Engineer: The target is a rhodanese domain-containing protein from flowering plants (Mesangiospermae), possibly just one domain of it: MAEASADAVVTIDVYKAKDLIHSGHRYIDVRTTEEFKKGHLDVENIVNIPYMFITPEGRSKNPQFLEQVSSAFSKDDSLVVGCQSGVRSTYATTDLQSAGFIHVSNMGGGYAAWIENGFGVKKPQEEMEQDEL

The starting design is a 71-residue minibinder: GGQEELIMEAMAEMIENLKEDESEALAEEFKRLWRARDRERLREFLRRIRELYPNDPEMQVFLRILERRIQ

Backbone model:
């Protein structure tokens, strides 16, 4: 039973993340709702569960993060977690691993790296035609 | 074309998320410099970001991506 501990977050690059998601891993976008609405990965069944709130007063952790992930996924699910830069999602992955999610990887470089590598995104505002008044 | 605009928008969002008094103006200045391809002023802008936010981990990623890209 004394197995080697996986104490470090498994961080993968966006190429590996893309492969895992297309193979059936679910992607959790832990950015704020505002960030998500402005554009996100173009992947199946994407879920947005903010890890932090970002307000004029600063940044604060979402106290319901683990509960919200547990409501949407089981601990055996294969998950890729990402944010804008990979920083927030490193912390989110650590918290999920500590809570017993055993198949969780962090997408390094986040949404910014995904776009920089030319991977697909969904931008609702640009997908709307002339929504002018 | 389109990839450059998407990169610009994602990077500008990181500035806007600072949620400080001048965050919108900083993001607009970044967009203007990016679109103008003004590499020298972009480097100066990055130095200002480093000075303003030396301990913000997301801004450090912002700087790393852009410094590589505007070489």

How does it sit?

Analyst: It leans on two helices. From binder helix 1, L6, I7 and A10 cover the target's Y111, I115 and V121, while E13 and N17 reach its K38 and E35. From helix 4, P57, E58 and V61 meet the target's S85, V87 and R88, and R69 pairs with its E116. All structures and effects on binding here are computed from a model's judgment of the interface, and none is measured.

Engineer: What does D21->P do on the binder?

Analyst: D21 lies in the loop after helix 1, with no steady target contact. The design ranks far higher and becomes the working design. Proline makes no contact either, and the binder even loses Q3's hydrogen bond to the target's E116 backbone, L6's packing on V121 and E9's salt bridge with K123. Contacts don't explain the gain, though proline may stiffen the loop.

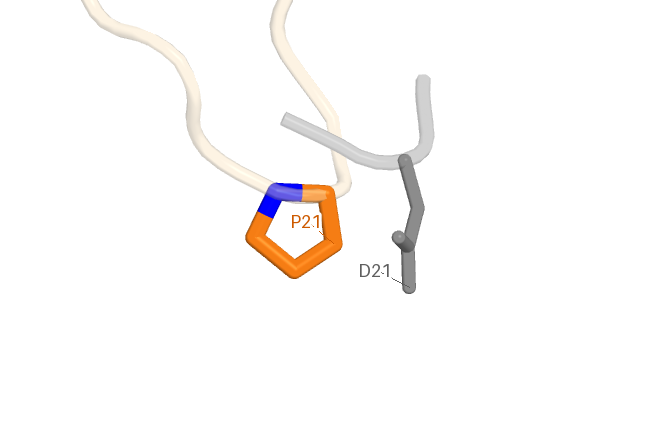
D21->P, with no target residue near enough to draw; close-ups show old side chains in gray, new ones in orange and target residues in blue. In every panel, a dashed line is a polar contact in that particular model; the text counts only contacts that most of the models share.

Engineer: And L6->Q in helix 1?

Analyst: L6 now just grazes the target's I115, V121 and K123. The mutation is a predicted loss. Glutamine brushes only I115 and V121, and although binder Q3 regains its hydrogen bond, a polar amide probably suits this greasy patch less well.

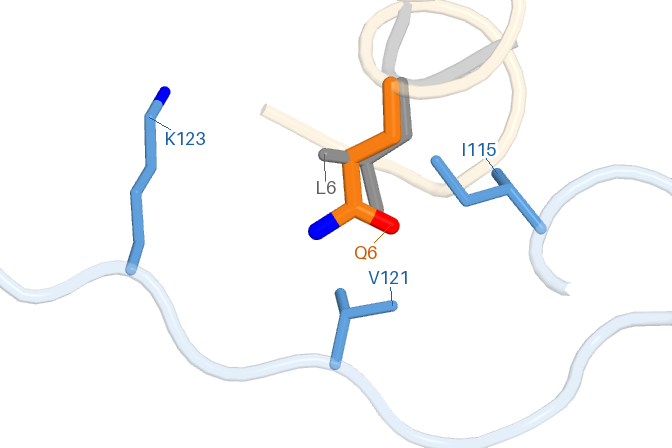
L6->Q beside the target's I115, V121 and K123.

Engineer: What about N17->D?

Analyst: N17, late in helix 1, hydrogen-bonds to the target's E35, rests against I54 and makes a backbone hydrogen bond to R59. The design ranks far lower, and the model cannot place it reliably. Aspartate keeps the size but lacks the amide's hydrogen-bond donor, and its negative charge would face E35.

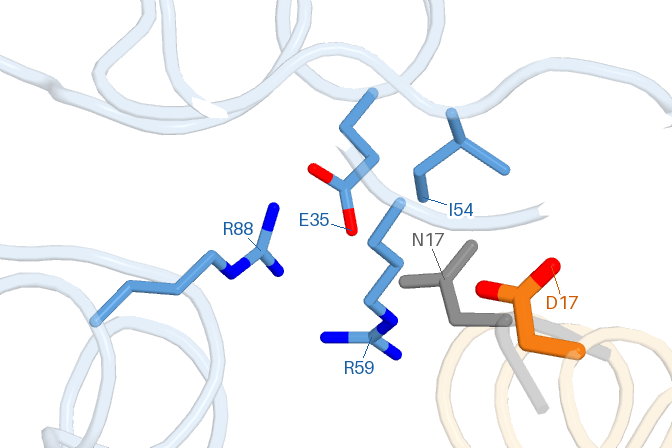
N17->D with the target's E35, I54, R59 and R88.

Engineer: How does E5->R + E20->T fare?

Analyst: Neither E5 in helix 1 nor E20 in the following loop holds a target contact. The modelled interface improves, so both join the working design. R5 forms a salt bridge with E127 in the target's acidic tail, T20 stays free, and binder Q3 bonds to the E116 backbone again. The new charge pair may help, but the two mutations can't be credited separately.

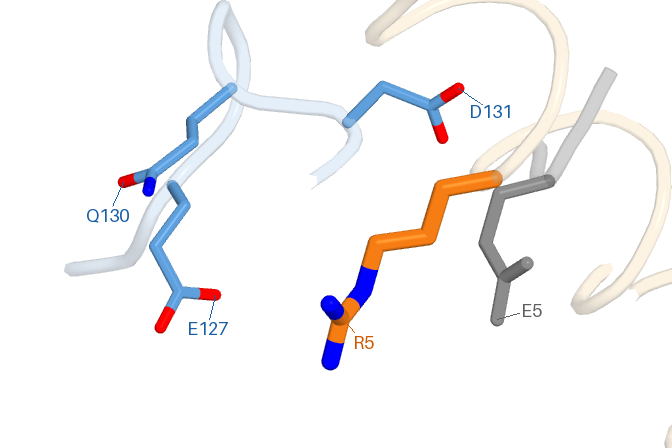
E5->R near the target's E127, Q130 and D131.

Engineer: What happens with E4->K?

Analyst: E4, early in helix 1, has no lasting contact with the target. This design ranks lower. Lysine finds no partner either, so the interface offers no explanation.

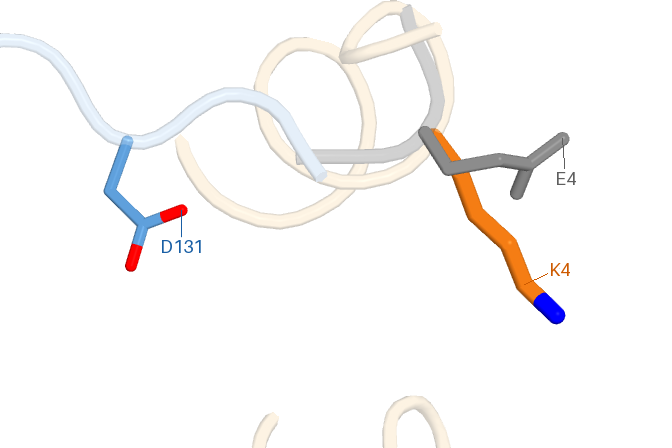
E4->K near the target's D131.

Engineer: And N17->R?

Analyst: This replaces the asparagine that meets the target's E35, I54 and R59. It is predicted to destabilize the complex severely, leaving no dependable pose. Arginine could complement E35's charge, but is probably too long for the space. With the aspartate result, that suggests a need for a compact, neutral hydrogen-bond donor.

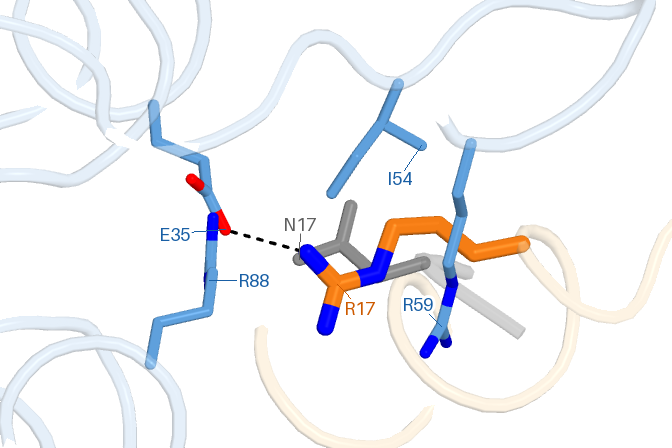
N17->R with the target's E35, I54, R59 and R88.

Engineer: What about G1->E + E4->D?

Analyst: Both sit at the binder's N-terminal end, without steady target contacts. The pair is a predicted loss. Neither new residue engages the target, though binder A10 gains packing on I115. Extra negative charge near the target's acidic tail might hurt, but the contacts don't settle it.

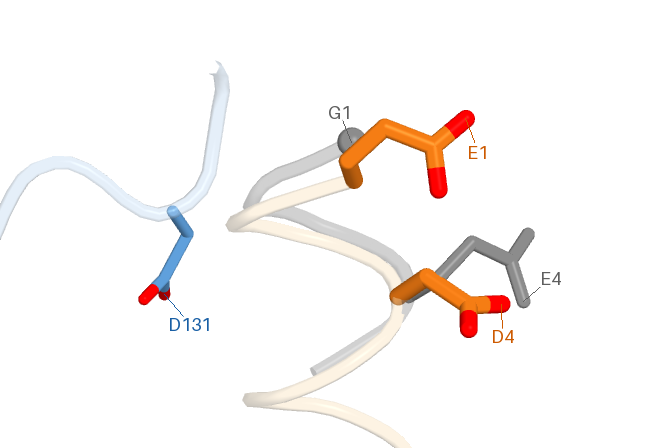
G1->E + E4->D near the target's D131.

Engineer: Over on helix 4, what does P57->Y do?

Analyst: P57 rests on the target's V87. By the model, the design is far less likely to bind. Its placement becomes uncertain, so I can only infer that tyrosine is too bulky there, or that proline helps shape the start of the helix.

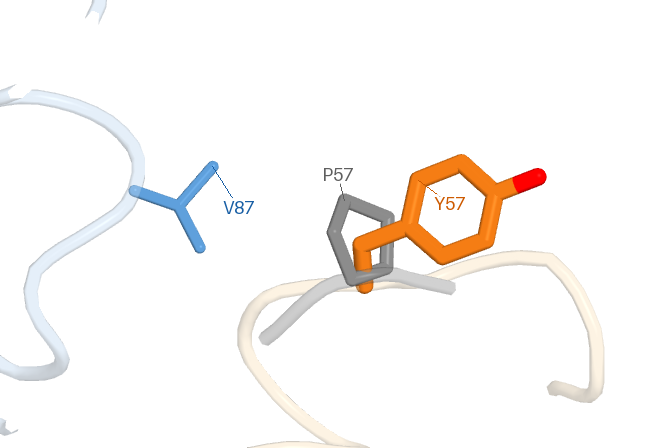
P57->Y against the target's V87.

Engineer: And A10->Q?

Analyst: A10, midway along helix 1, sits against the target's Y111 and makes a backbone hydrogen bond to Q84. The design ranks far lower, with no trustworthy pose. Alanine probably lets the helix come close enough for that bond, whereas a longer side chain would push it away.

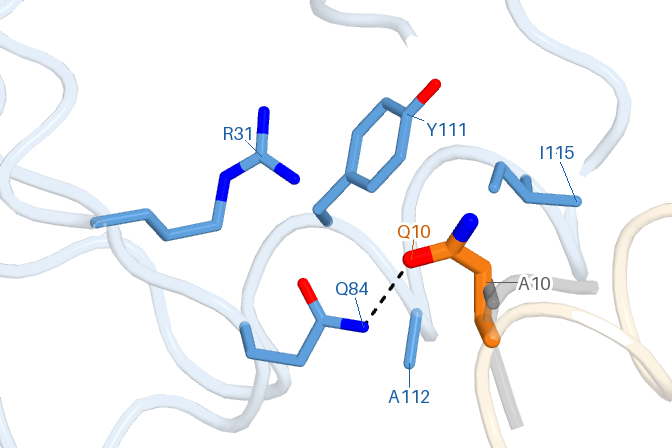
A10->Q among the target's R31, Q84, Y111, A112 and I115.

Engineer: How about I7->R + L18->W?

Analyst: Both are in helix 1, where I7 lies against the target's I115 and E116 and L18 skims R59. The predicted loss is large, and no convincing pose emerges. Arginine may spoil a hydrophobic contact, or tryptophan may crowd its surroundings; either could be responsible.

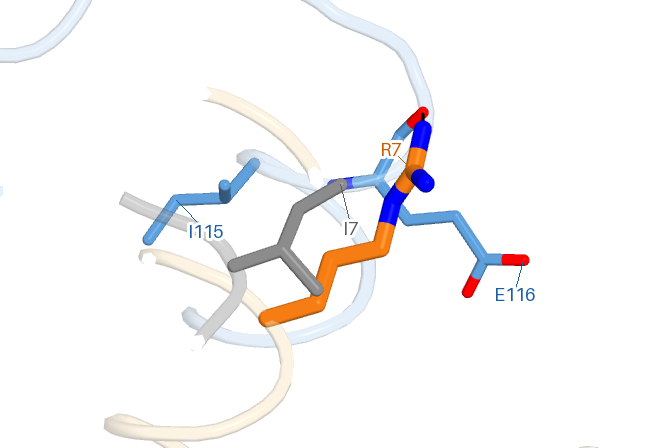
I7->R beside the target's I115 and E116.

Engineer: What comes of M11->E + V61->E?

Analyst: M11 in helix 1 lightly touches the target's A112, and V61 in helix 4 sits on S85. The modelled interface deteriorates sharply, and the binder has no settled position. Two nonpolar side chains become charged where they may be shielded from water, which is usually costly, though their shares are unknown.

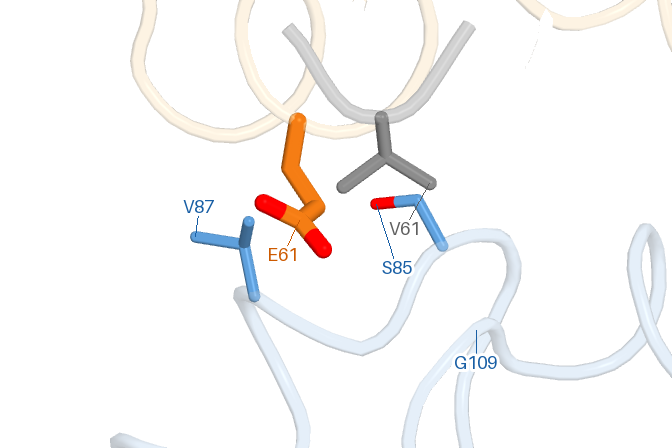
V61->E with the target's S85, V87 and G109.

Engineer: And L18->V?

Analyst: L18 has only that faint contact with the target's R59. The design ranks lower. Valine keeps the same light touch, so the cause may lie within the binder, since a beta-branched residue is less comfortable in a helix.

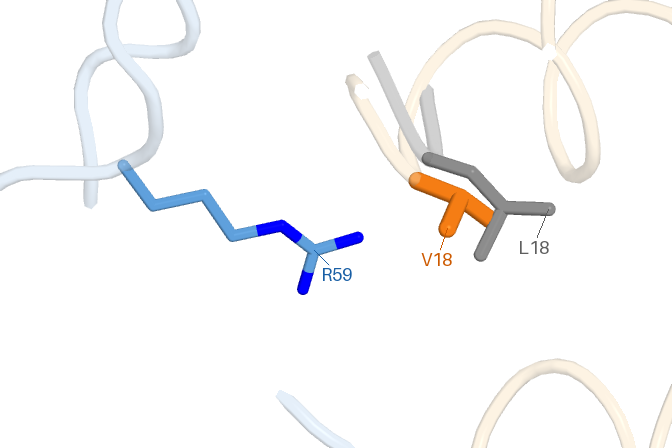
L18->V near the target's R59.

Engineer: What does E58->D change?

Analyst: E58 in helix 4 forms salt bridges with the target's R59 and R88 and rests on V87. Shortening it is predicted to destabilize the complex. Aspartate keeps V87 and hydrogen-bonds to S85, but loses both bridges. Elsewhere, binder R68 gains a bridge to E116 while Q3 loses its hydrogen bond. Glutamate's extra carbon seems necessary to reach the arginines.

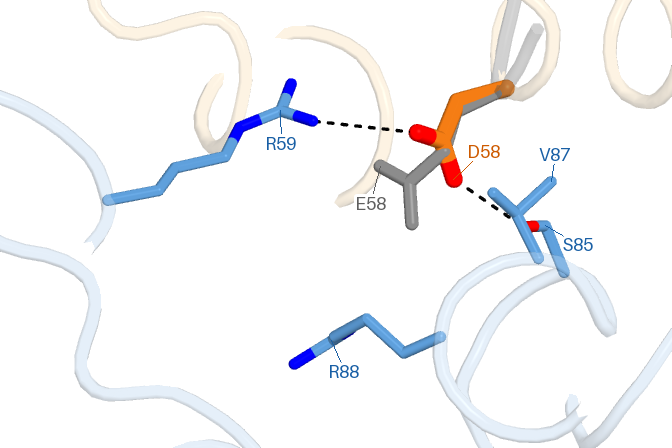
E58->D with the target's R59, S85, V87 and R88.

Engineer: What about E9->V?

Analyst: In the current working design, E9 in helix 1 again has its salt bridge with the target's K123. The mutation makes binding less likely, by the model. Valine holds no target contact, and the missing charge pair is the probable cost.

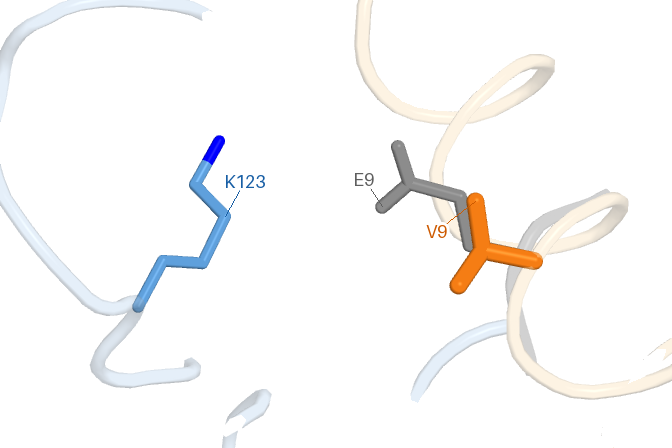
E9->V near the target's K123.

Engineer: And R37->H?

Analyst: R37 sits in a binder loop without a stable target contact. The ranking is essentially unchanged, and the working design keeps arginine. Histidine also makes no contact, consistent with a position outside the interface.

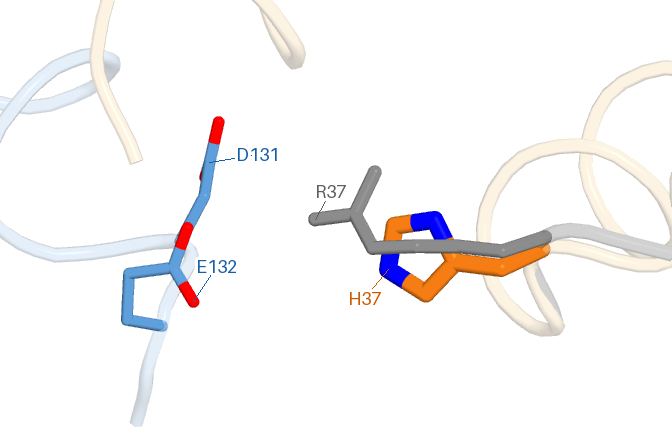
R37->H near the target's D131 and E132.

Engineer: How does L6->V do?

Analyst: By now L6 is seated against the target's I115, V121 and K123. The design ranks far lower. Valine keeps I115 and K123 but misses V121, and binder Q3 loses its hydrogen bond to the E116 backbone. Taken with glutamine, this suggests the site needs both leucine's reach and its nonpolar character.

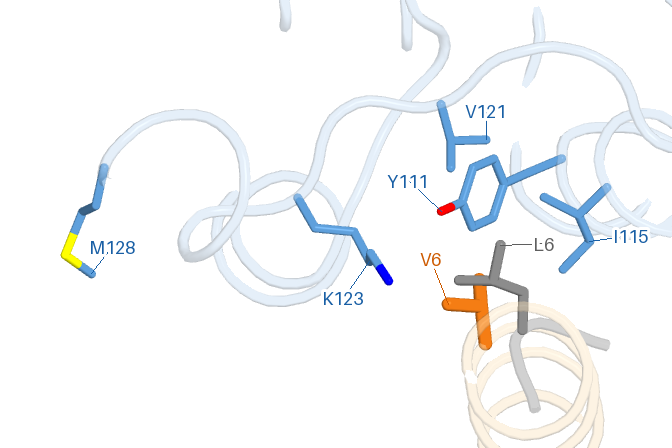
L6->V among the target's Y111, I115, V121, K123 and M128.

Engineer: What about L18->Y + K19->Y?

Analyst: L18 grazes the target's R59, and K19, just into the loop, lies against I54 and T55. The result is a large predicted loss. Y18 still grazes R59, and Y19 adds P56 to the lysine's contacts. However, binder E13 loses its packing on E35 and its bridge to K38, and N17 loses its backbone bond to R59. One or both rings may shift the helix, trading polar anchors for a little packing.

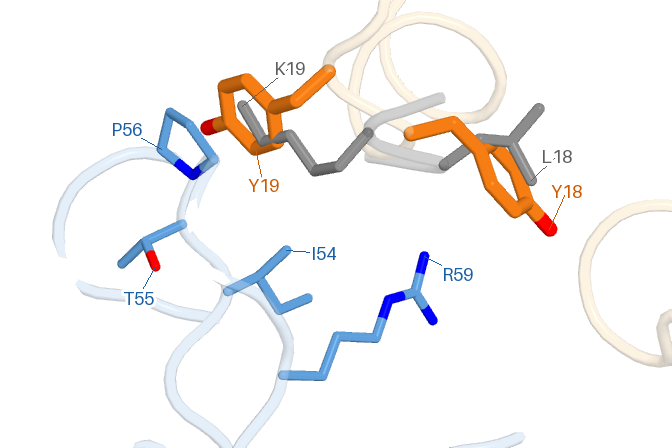
L18->Y + K19->Y with the target's I54, T55, P56 and R59.

Engineer: And R69->E?

Analyst: R69 in helix 4 makes a salt bridge with the target's E116. The complex is predicted to be strongly destabilized, with no reliable placement. Reversing the charge probably turns attraction into repulsion.

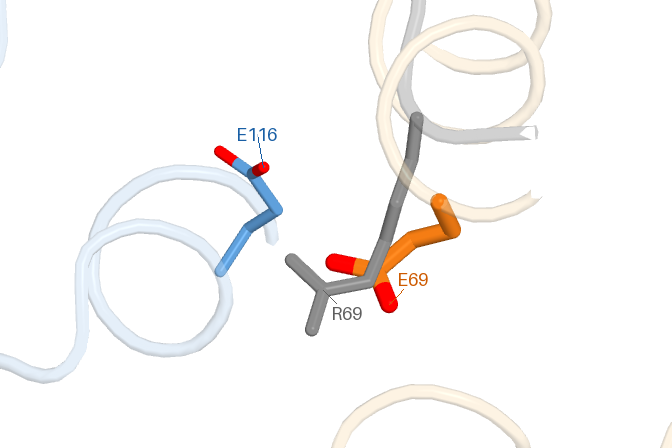
R69->E facing the target's E116.

Engineer: What does I7->L do?

Analyst: I7 lies against the target's I115 and E116. The modelled interface improves, and this becomes the working design. Leucine keeps both contacts, while binder R68 takes over the E116 bridge from R69 and I65 leaves the target's A112. Leucine's shape and helix preference may let the two helices settle a little differently.

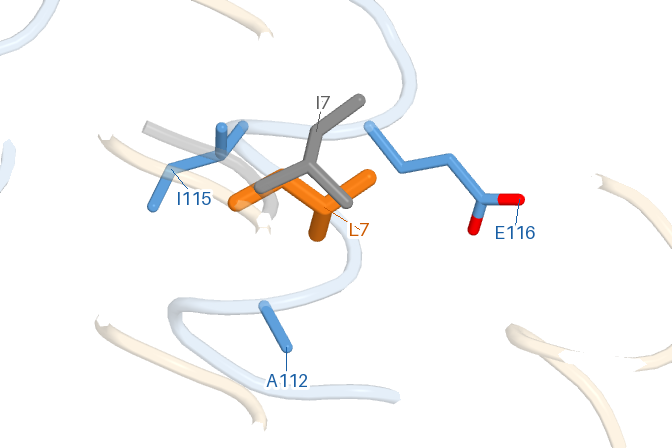
I7->L with the target's A112, I115 and E116.

Engineer: Which design ranks highest overall?

Analyst: That one, carrying E5->R + I7->L + E20->T + D21->P. It ranks far above the start, with a confidently predicted interface. Its sequence is: GGQERLLMEAMAEMIENLKTPESEALAEEFKRLWRARDRERLREFLRRIRELYPNDPEMQVFLRILERRIQ

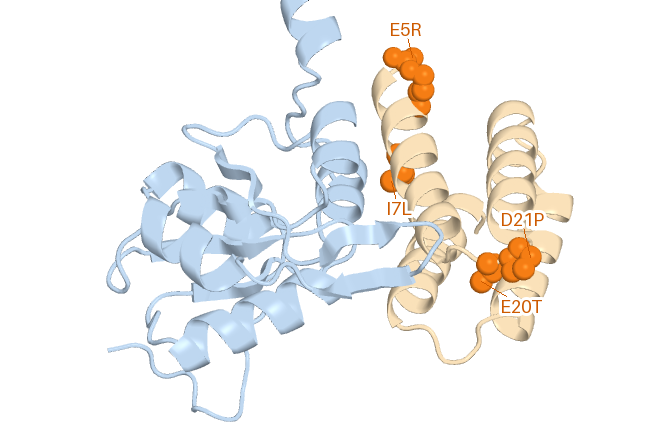
The final complex, with the target pale blue, the binder pale orange and side chains that differ from the start as orange spheres.

Engineer: So what does this target want from a binder?

Analyst: The predictions favor leucines at binder positions 6 and 7 over the target's I115 patch, a small alanine at 10 against Y111, and asparagine at 17 for E35. They favor matched charges around these: E9 for the target's K123, E13 for K38, a full-length glutamate at 58 for R59, and an arginine on helix 4 for E116. Compact nonpolar residues at 57 and 61 cover the target's V87 and S85, though 61 changes only in a pair. Away from the contacts, they favor proline at 21 and keeping leucine at 18.

They argue against bulk at 10, 17 or 57, a shorter or polar residue at 6, and acids facing the target's E35 or E116. Extra packing also looks a poor trade when it costs the polar contacts of binder E13 and N17.